# Mutating an antibody Fv against a stress-response A/B barrel protein

The target was a stress-response A/B barrel domain-containing protein from Myxococcia, possibly a single domain of it: MIERIVLFKLKEEHCNDAARAEFAERTRNDLGALKGVRSVSVGVPADEASEASWDISIVVRFDSMDDVRRYISDPEHRAYVDGYAAPRIEVRKAWNFEV

The starting Fv, numbered sequentially along each chain, with H: and L: marking heavy- and light-chain residues and target residues left unprefixed: VH: QVQLQQSGAELVRPGTSVKVSCKASGYTLKYSWTEWIKQRPGQGLEWIGVIYLDSDLTNYNEKFRVKATLTADKSSSTAYMQLSSLTSDDSAVYFCARAPQYYWGQGTLVTVSA VL: DIVMTQAAPSVPVTPGESVSISCRSSKSLVDDDGMSRLFWFLQRPGQSPQVLIYRATERASGVPDRFSGSGSGTAFTLRISRVEAEDVGVYYCMQAVEPPHTFGSGTRLEIK

Backbone model:
Amino acid sequence: MIERIVLFKLKEEHCNDAARAEFAERTRNDLGALKGVRSVSVGVPADEASEASWDISIVVRFDSMDDVRRYISDPEHRAYVDGYAAPRIEVRKAWNFEV
Amino acid sequence: QVQLQQSGAELVRPGTSVKVSCKASGYTLKYSWTEWIKQRPGQGLEWIGVIYLDSDLTNYNEKFRVKATLTADKSSSTAYMQLSSLTSDDSAVYFCARAPQYYWGQGTLVTVSA
Amino acid sequence: DIVMTQAAPSVPVTPGESVSISCRSSKSLVDDDGMSRLFWFLQRPGQSPQVLIYRATERASGVPDRFSGSGSGTAFTLRISRVEAEDVGVYYCMQAVEPPHTFGSGTRLEIK
């Protein structure tokens, strides 16, 4: 089982509750439908200190790193990351963990 | 099958403007964007900028920031590039490419002549 | 701006043999997914470019398996095995890790 964790800092014009909520909902729907995804959890900041750090958290689960690699290259995933997320984000960080 | 059709060749005078269109037909992904590329005769490829059709967000190569204006019509799946204050240095073939799959249009020849 | 260098302006090849085309970047092209955002395009004479390879190693749909991409970080290679006459053209690498996206100067493949 692999847990992939992604954090986004949004561009200033998108750092508000409504924009974060819309971003999170789009992310849940778009990523949750992709092949190989066992589960997806998307968060917004729970407190003011967290808002100052990161705007969106994503946890995606997969059976294996092979599934992660297929997911990363999936055209629907690339469209989400590069076409929806990229123009709205300032910083992106991602990690894969065995669990 | 995705196809990109660009508007026809343009012969224009210095100091004028031209608007090139790029229409996609066929299946496209939910989120796609259009990149514009310049190629002078016998020379390489130079990136002008990008427009995201879903949002109209843009990013420009600073070299073209004043020269080019990118717009889009999501409902017709068409991207546009306007080149302003034309000079002979603007004479080139201009390509659009629809990403993330990188389907390319056929190119639009712009010739700036006194 | 990231500078993309294709050191060889042309490469002659005999039909049926193999050739490699090199590309280097002035900065690492590795994104946060661990993918090198390096793309290969072929521009045949009188045509628009067509994509061959996504993200250093992934062949585009419809591209024969005799085309392969390799490399990571700052050094990349496009290998063409069993070269055919239809492979003649200019091969460009492009980085898409940060704007402005930049191309190498191109490598022209010539049949001897």

All structures and outcomes here were predicted by computation, not measured, and real binding may differ.

## Mutant 1: H:Y31R

In terms of predicted binding, H:Y31R was a step backward from the parent sequence. In CDR-H1, H:Tyr31 had hydrogen-bonded to Arg26 and Asp30 and packed against Asp30, Ala79, Tyr80, Gly83 and Tyr84. Arginine formed a salt bridge with Asp30, but of that packing it kept only Ala79 and Tyr84. It also put a positive charge beside Arg26, and the repulsion probably helped to outweigh the new bridge.

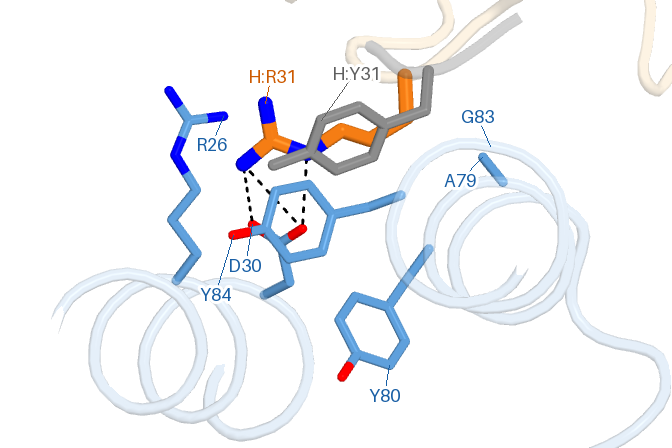
H:Y31R near Arg26, Asp30 and Tyr84, with the old side chain gray, the new one orange and target residues blue. Each close-up shows one of several predicted models, with close polar atoms joined by dashes; a bond that most other predictions lack is treated as absent in the text.

## Mutant 2: H:L29I, H:D54Y and L:D33Y

The computed effect of H:L29I, H:D54Y and L:D33Y was strongly unfavorable for binding, and no reliable pose emerged. H:Leu29 had rested on Pro75 and Ala79, H:Asp54 had paired with Arg26, and L:Asp33 had formed salt bridges with Arg4, Arg78 and Arg92. Removing carboxylates from such basic surroundings was a plausible cause, though no mutation could be blamed individually.

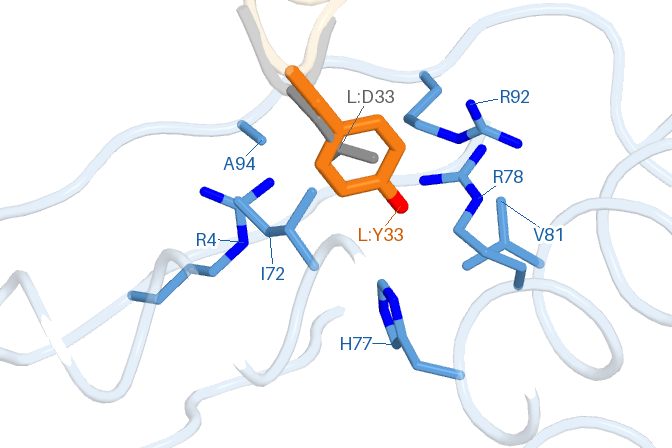
L:D33Y among Arg4, Ile72, Arg78 and Arg92.

## Mutant 3: H:Y31S

H:Y31S gave a better predicted binder, which became the parent sequence. Serine kept the hydrogen bond to Arg26 and the packing on Ala79, Gly83 and Tyr84, while giving up Asp30 and Tyr80. In CDR-L1, L:Asp32 gained a salt bridge to Arg92, L:Asp33 lost its bridge to Arg78, and L:Met35 left Ile72. These exchanges did not clearly explain the gain, but a small, neutral hydroxyl side chain evidently could serve here.

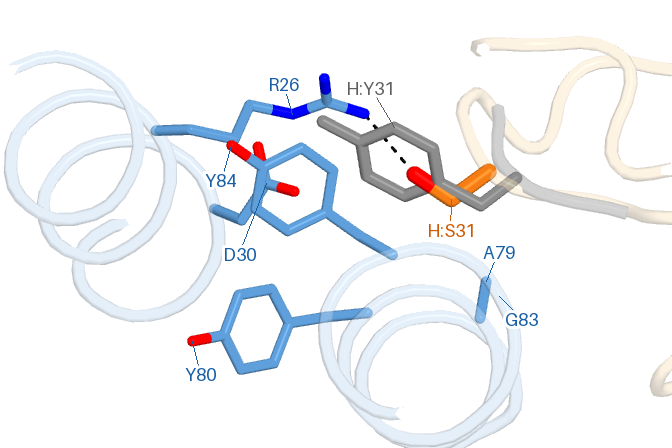
H:Y31S beside Arg26, Ala79, Gly83 and Tyr84.

## Mutant 4: H:S31N, H:P100V and L:D33H

For H:S31N, H:P100V and L:D33H together, the computed verdict was a large loss. H:Asn31 hydrogen-bonded to both Arg26 and Asp30, and H:Val100 in CDR-H3 packed on Arg78 and Ala79 as proline had. L:His33, however, exchanged salt bridges to Arg4 and Arg92 for a hydrogen bond to Arg4. Although L:Asp31 picked up Arg78, neighboring contacts with Ser73, Pro75 and Ala79 disappeared. The lost charge pairing may have contributed.

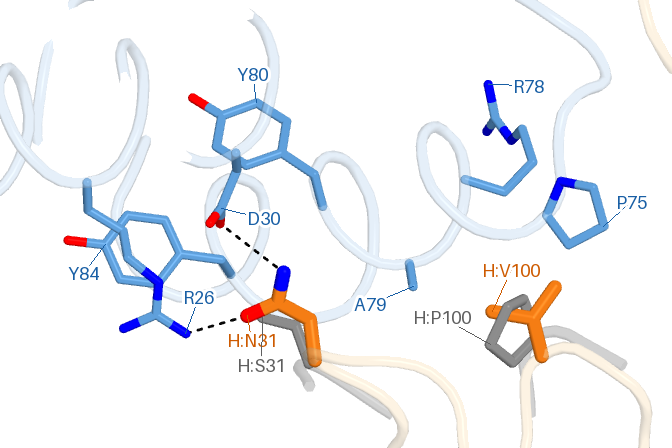
H:S31N and H:P100V with Arg26, Asp30, Arg78 and Ala79.

## Mutant 5: H:S31Y, H:W33F and L:P99Q

When H:S31Y, H:W33F and L:P99Q were introduced, the prediction was tighter binding, and all were carried forward. The restored H:Tyr31 hydrogen-bonded to Asp30 and regained Tyr80. H:Phe33 covered Asp82 and Gly83 as tryptophan had, while L:99 in CDR-L3 made no lasting target contact with either side chain. H:Tyr27 gained a hydrogen bond to Glu76, and H:Gln101 left Pro75.

Because H:Tyr31 merely restored the starting residue, the advance over the starting Fv lay with H:W33F, L:P99Q or both.

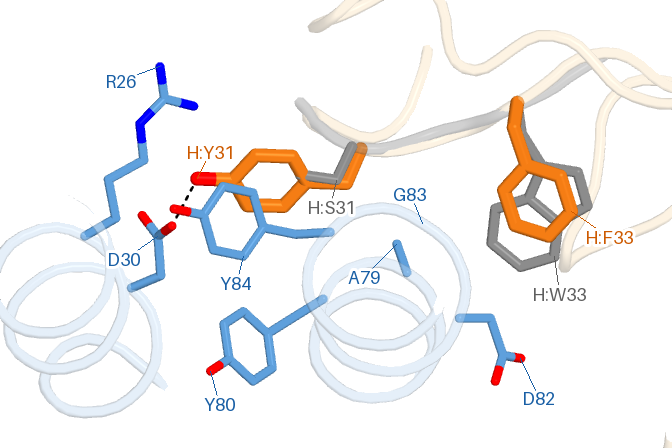
H:S31Y and H:W33F against Asp30, Tyr80, Asp82 and Gly83.

## Mutant 6: H:F33E and L:D33R

In terms of modelled binding, H:F33E with L:D33R fell far behind the parent sequence, leaving no trustworthy pose. Glutamate replaced a ring that had lain on Asp82, and arginine replaced the acidic partner of Arg4, Arg78 and Arg92. Each mutation would bring like charges together, so either could have disrupted the interface.

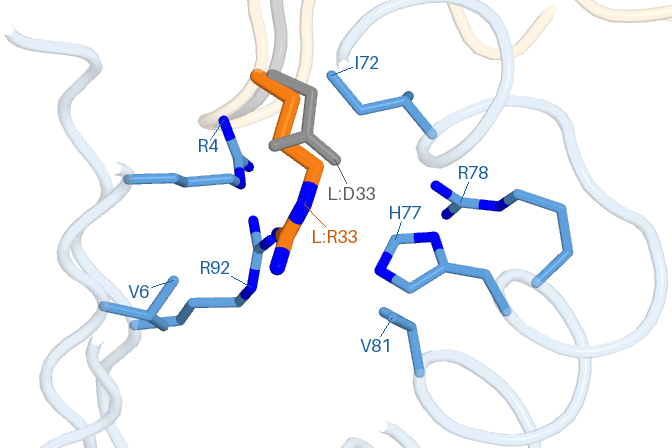
L:D33R laid onto the parent's pose, near Arg4, Arg78 and Arg92.

## Mutant 7: H:Y31S, H:P100E and L:D32F

The predicted effect of H:Y31S, H:P100E and L:D32F on binding was severely unfavorable, and the Fv could not be placed with confidence. H:Pro100 had packed on Arg78 and Ala79, and L:Asp32 on Arg92. Since serine at H:31 had helped earlier, suspicion fell on the new charge in CDR-H3 or the bulky ring in CDR-L1, although serine might have behaved differently in this background.

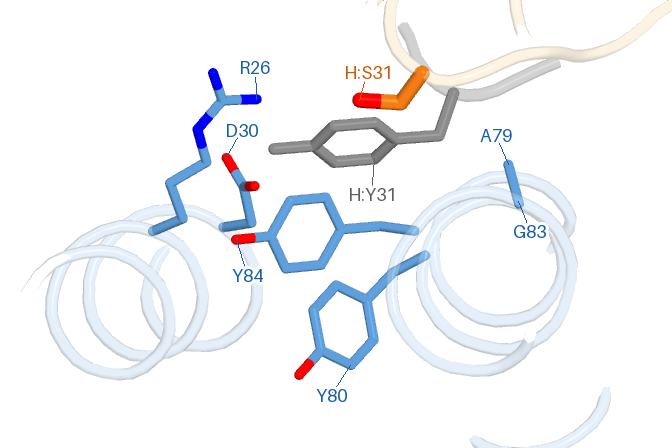
H:Y31S laid onto the parent's pose, near Asp30, Tyr80 and Tyr84.

## Mutant 8: H:L29R and H:P100L

H:L29R with H:P100L made a much worse predicted binder, with no dependable pose. H:Leu29 and H:Pro100 had together covered the helical surface at Pro75, Glu76, Arg78 and Ala79. Arginine may have suited this partly nonpolar patch poorly, or leucine may have removed a useful backbone constraint from CDR-H3.

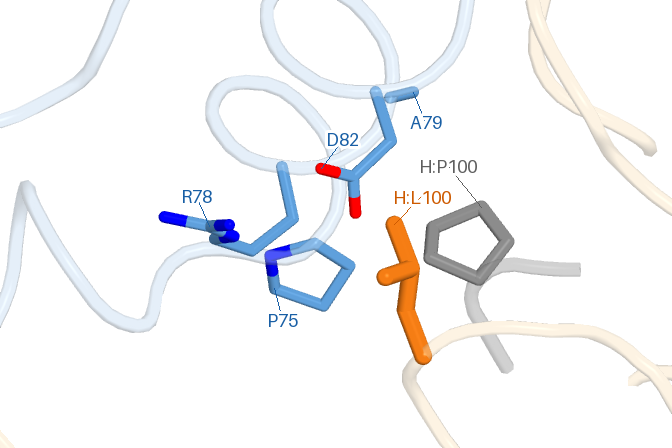
H:P100L near Pro75, Arg78, Ala79 and Asp82.

## Mutant 9: L:E58D

For L:E58D, the computed verdict on binding was neutral, and the parent sequence was kept. L:Glu58 in CDR-L2 had hydrogen-bonded to Ser73, which the shorter aspartate only grazed. An unfavorable approach of L:Arg55 to Arg78 also disappeared. Either the hydrogen bond was worth little or the changes offset each other.

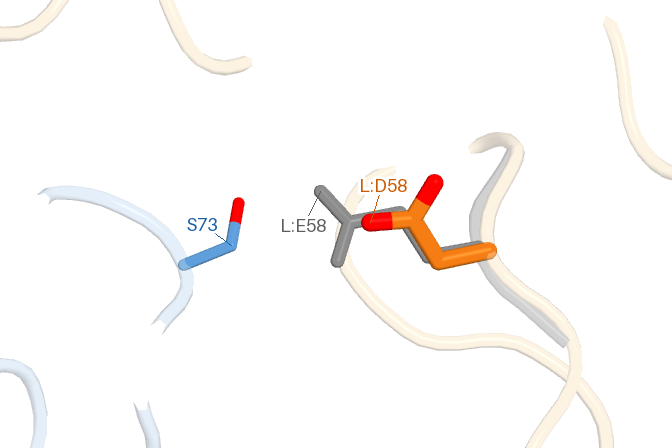
L:E58D beside Ser73.

## Mutant 10: H:S32P and L:M35L

Introducing H:S32P and L:M35L led to tighter modelled binding, and this mutant became the parent sequence. H:Ser32 had only brushed Ala79, and proline made no persistent contact. L:Leu35 packed on Ile72 as methionine had. H:Tyr27 lost its bond to Glu76, and H:Leu29 and H:Tyr31 left Ala79, so the contacts did not account for the gain. Proline may have stiffened CDR-H1, or leucine may have fitted Ile72 better.

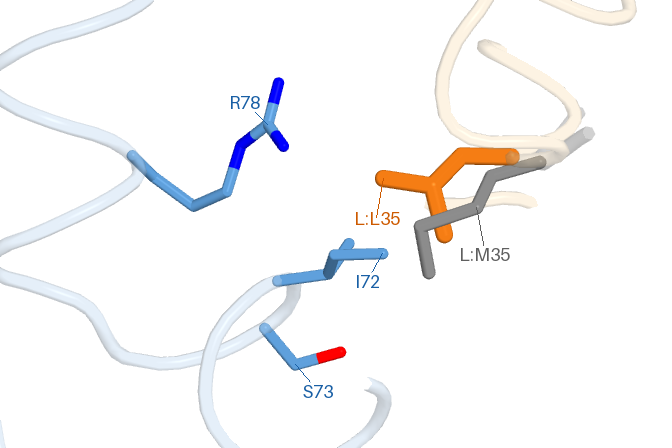
L:M35L with Ile72, Ser73 and Arg78.

## Mutant 11: H:L29Y

In terms of predicted binding, H:L29Y was neither a gain nor a loss, and it was not retained. Tyrosine packed on Pro75 just as leucine had. The larger ring found no further partner, suggesting that this position had room to spare but little to gain from it.

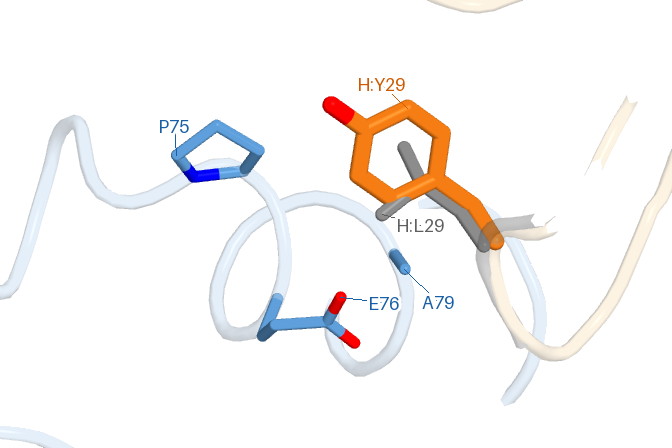
H:L29Y near Pro75, Glu76 and Ala79.

## Mutant 12: H:Y52E and L:R55I

The computed effect of H:Y52E with L:R55I was highly unfavorable for binding. In CDR-H2, glutamate traded the packing of H:Tyr52 on Gly83 and Pro87 for a salt bridge to Arg88. L:Ile55 removed a like-charge approach to Arg78 and touched Ser73.

Both mutations looked sensible electrostatically, but the surrounding packing shifted, gaining contacts at Ala79 and Pro87 and losing others at Asp30, Pro75 and Asp82. Loss of the aromatic ring was a plausible, though unisolated, cause.

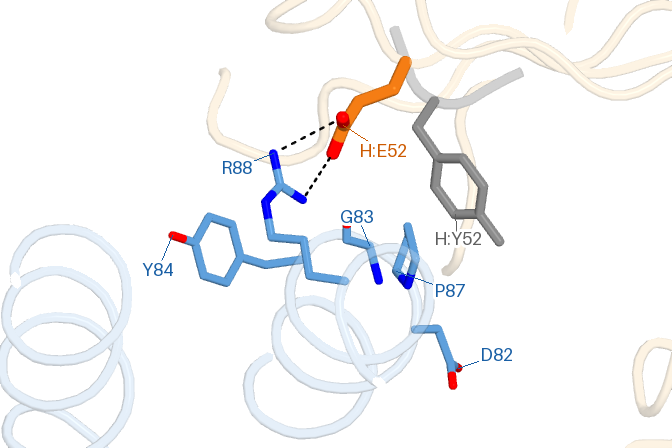
H:Y52E near Gly83, Pro87 and Arg88.

## Mutant 13: L:D32S and L:S36N

L:D32S with L:S36N produced no appreciable change in predicted binding, so the parent sequence stood. L:Ser32 kept the packing that aspartate had made on the strand residue Arg92 and added a hydrogen bond to it. Neither residue at L:36 engaged the target consistently. A negative charge at L:32 therefore seemed dispensable.

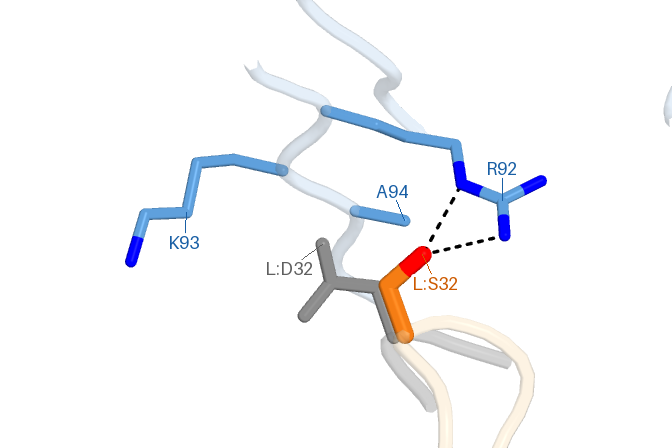
L:D32S beside Arg92, Lys93 and Ala94.

## Mutant 14: H:F33G

For H:F33G, the computed verdict on binding was a loss. Glycine abandoned the packing of H:Phe33 on Asp82 and Gly83, and H:Leu57 lost Pro87, although L:Asp31 gained a salt bridge to Arg78. Gly83 has no side chain and leaves the helix surface open to a flat ring, which probably explained why tryptophan and phenylalanine both served here.

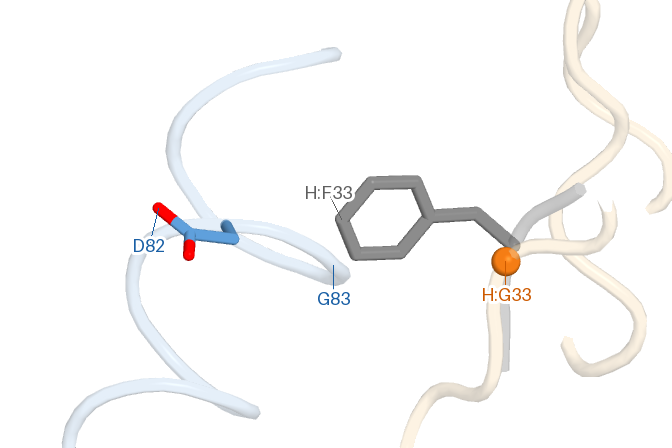
H:F33G opposite Asp82 and Gly83.

## Mutant 15: H:Y31R and H:Y52V

With H:Y31R and H:Y52V introduced, binding was expected to be much looser, and no convincing pose was found. Both tyrosines had lain against Gly83, with H:Tyr31 also reaching Asp30, Tyr80 and Tyr84, and H:Tyr52 reaching Pro87. Arginine at H:31 had already been unfavorable alone, and the short valine may have compounded the damage.

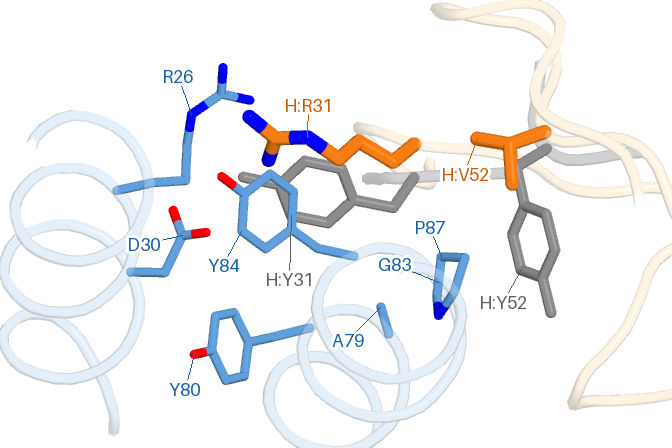
H:Y31R and H:Y52V laid onto the parent's pose, near Arg26, Gly83 and Pro87.

## Mutant 16: H:Y31K

In terms of computed binding, H:Y31K was a long step backward from the parent sequence, and its pose was uncertain. Lysine could in principle have paired with Asp30, but it replaced the ring packed on Tyr80, Gly83 and Tyr84 with a cation close to Arg26. Since serine had done well without a ring, the positive charge shared with arginine was the likelier problem.

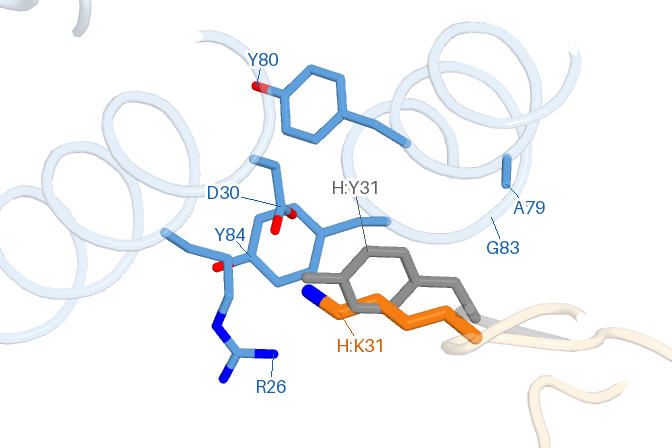
H:Y31K laid onto the parent's pose, near Arg26, Asp30 and Tyr84.

## Mutant 17: H:Y31G, H:F33L and H:D54S

The modelled effect of H:Y31G, H:F33L and H:D54S was very unfavorable for binding, with no well-defined pose. H:Asp54 had been making only marginal contact with Arg26. The more probable cause was the removal of both CDR-H1 rings from the surface around Gly83, along with the hydrogen bond to Asp30.

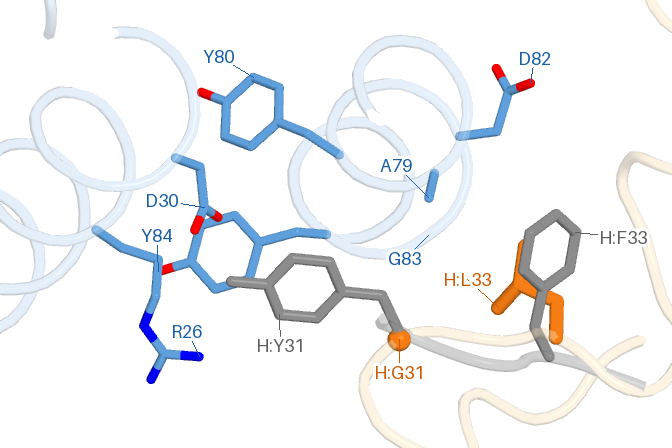
H:Y31G and H:F33L laid onto the parent's pose, near Asp30, Asp82 and Gly83.

## Mutant 18: H:D54E, L:D33N and L:L35F

H:D54E, L:D33N and L:L35F together left predicted binding about the same and were not adopted. The longer H:Glu54 formed a salt bridge with Arg26, and L:Phe35 still packed on Ile72. L:Asn33 gave up the salt bridges of aspartate but hydrogen-bonded to Arg4, while L:Asp32 took over pairing with Arg92. The charge at L:33 was thus replaceable, perhaps because asparagine preserved the shape and other acids compensated.

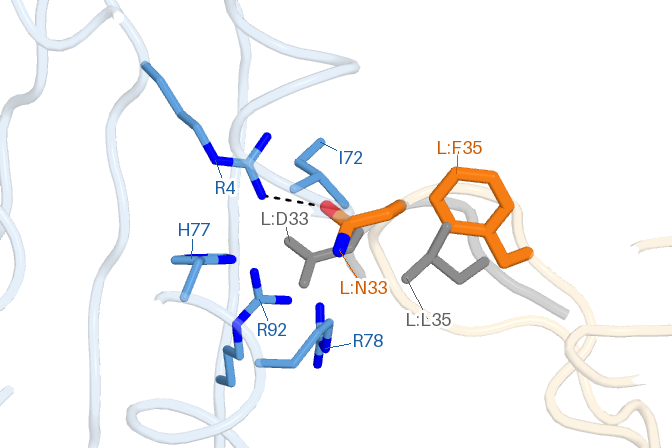
L:D33N and L:L35F with Arg4, Ile72, Arg78 and Arg92.

## The resulting Fv

Mutant 10 was the best design overall. It differed from the start by H:S32P, H:W33F, L:M35L and L:P99Q, had a confidently modelled interface and was predicted to bind far better.

Its sequence was: VH: QVQLQQSGAELVRPGTSVKVSCKASGYTLKYPFTEWIKQRPGQGLEWIGVIYLDSDLTNYNEKFRVKATLTADKSSSTAYMQLSSLTSDDSAVYFCARAPQYYWGQGTLVTVSA VL: DIVMTQAAPSVPVTPGESVSISCRSSKSLVDDDGLSRLFWFLQRPGQSPQVLIYRATERASGVPDRFSGSGSGTAFTLRISRVEAEDVGVYYCMQAVEQPHTFGSGTRLEIK

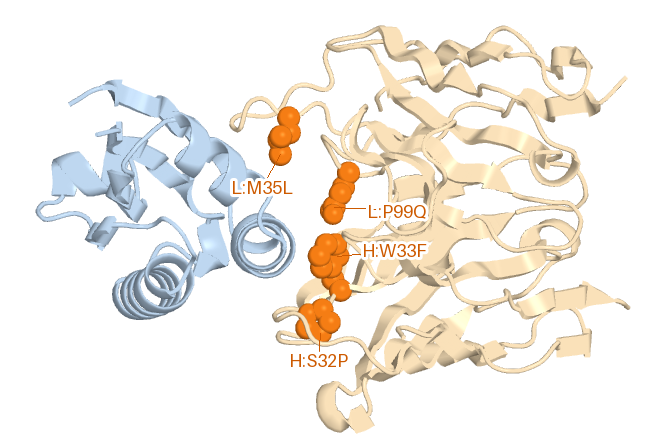
The whole final complex, with the target pale blue, the Fv pale orange and side chains that differ from the start as orange spheres.

## What the target wants from a binder

The predictions favored aromatic packing on the helical surface from Tyr80 to Pro87, centered on Gly83. H:Tyr31, H:Phe33 and H:Tyr52 supplied it, with H:Leu57 reaching Pro87 and Arg88. At H:31, a neutral hydroxyl side chain suited the site between Arg26 and Asp30, whether tyrosine or, in the starting background, serine. The neighboring H:Lys30 paired with Asp30.

On the light chain, the predictions favored a compact acidic or polar residue at L:33, facing Arg4, Arg78 and Arg92, with aspartate in the best design. A hydrophobic residue at L:35 covered Ile72, and L:Arg37 paired with Asp82. H:29, L:32 and L:58 tolerated some variation.

The clearest changes to avoid were a positive charge at H:31 and removal of the side chain at H:33. Mutants that replaced H:Tyr52 or H:Pro100, or put a large or basic residue at L:33, also fared badly, though always alongside other mutations. Across these predictions, a new salt bridge did not make up for lost aromatic packing.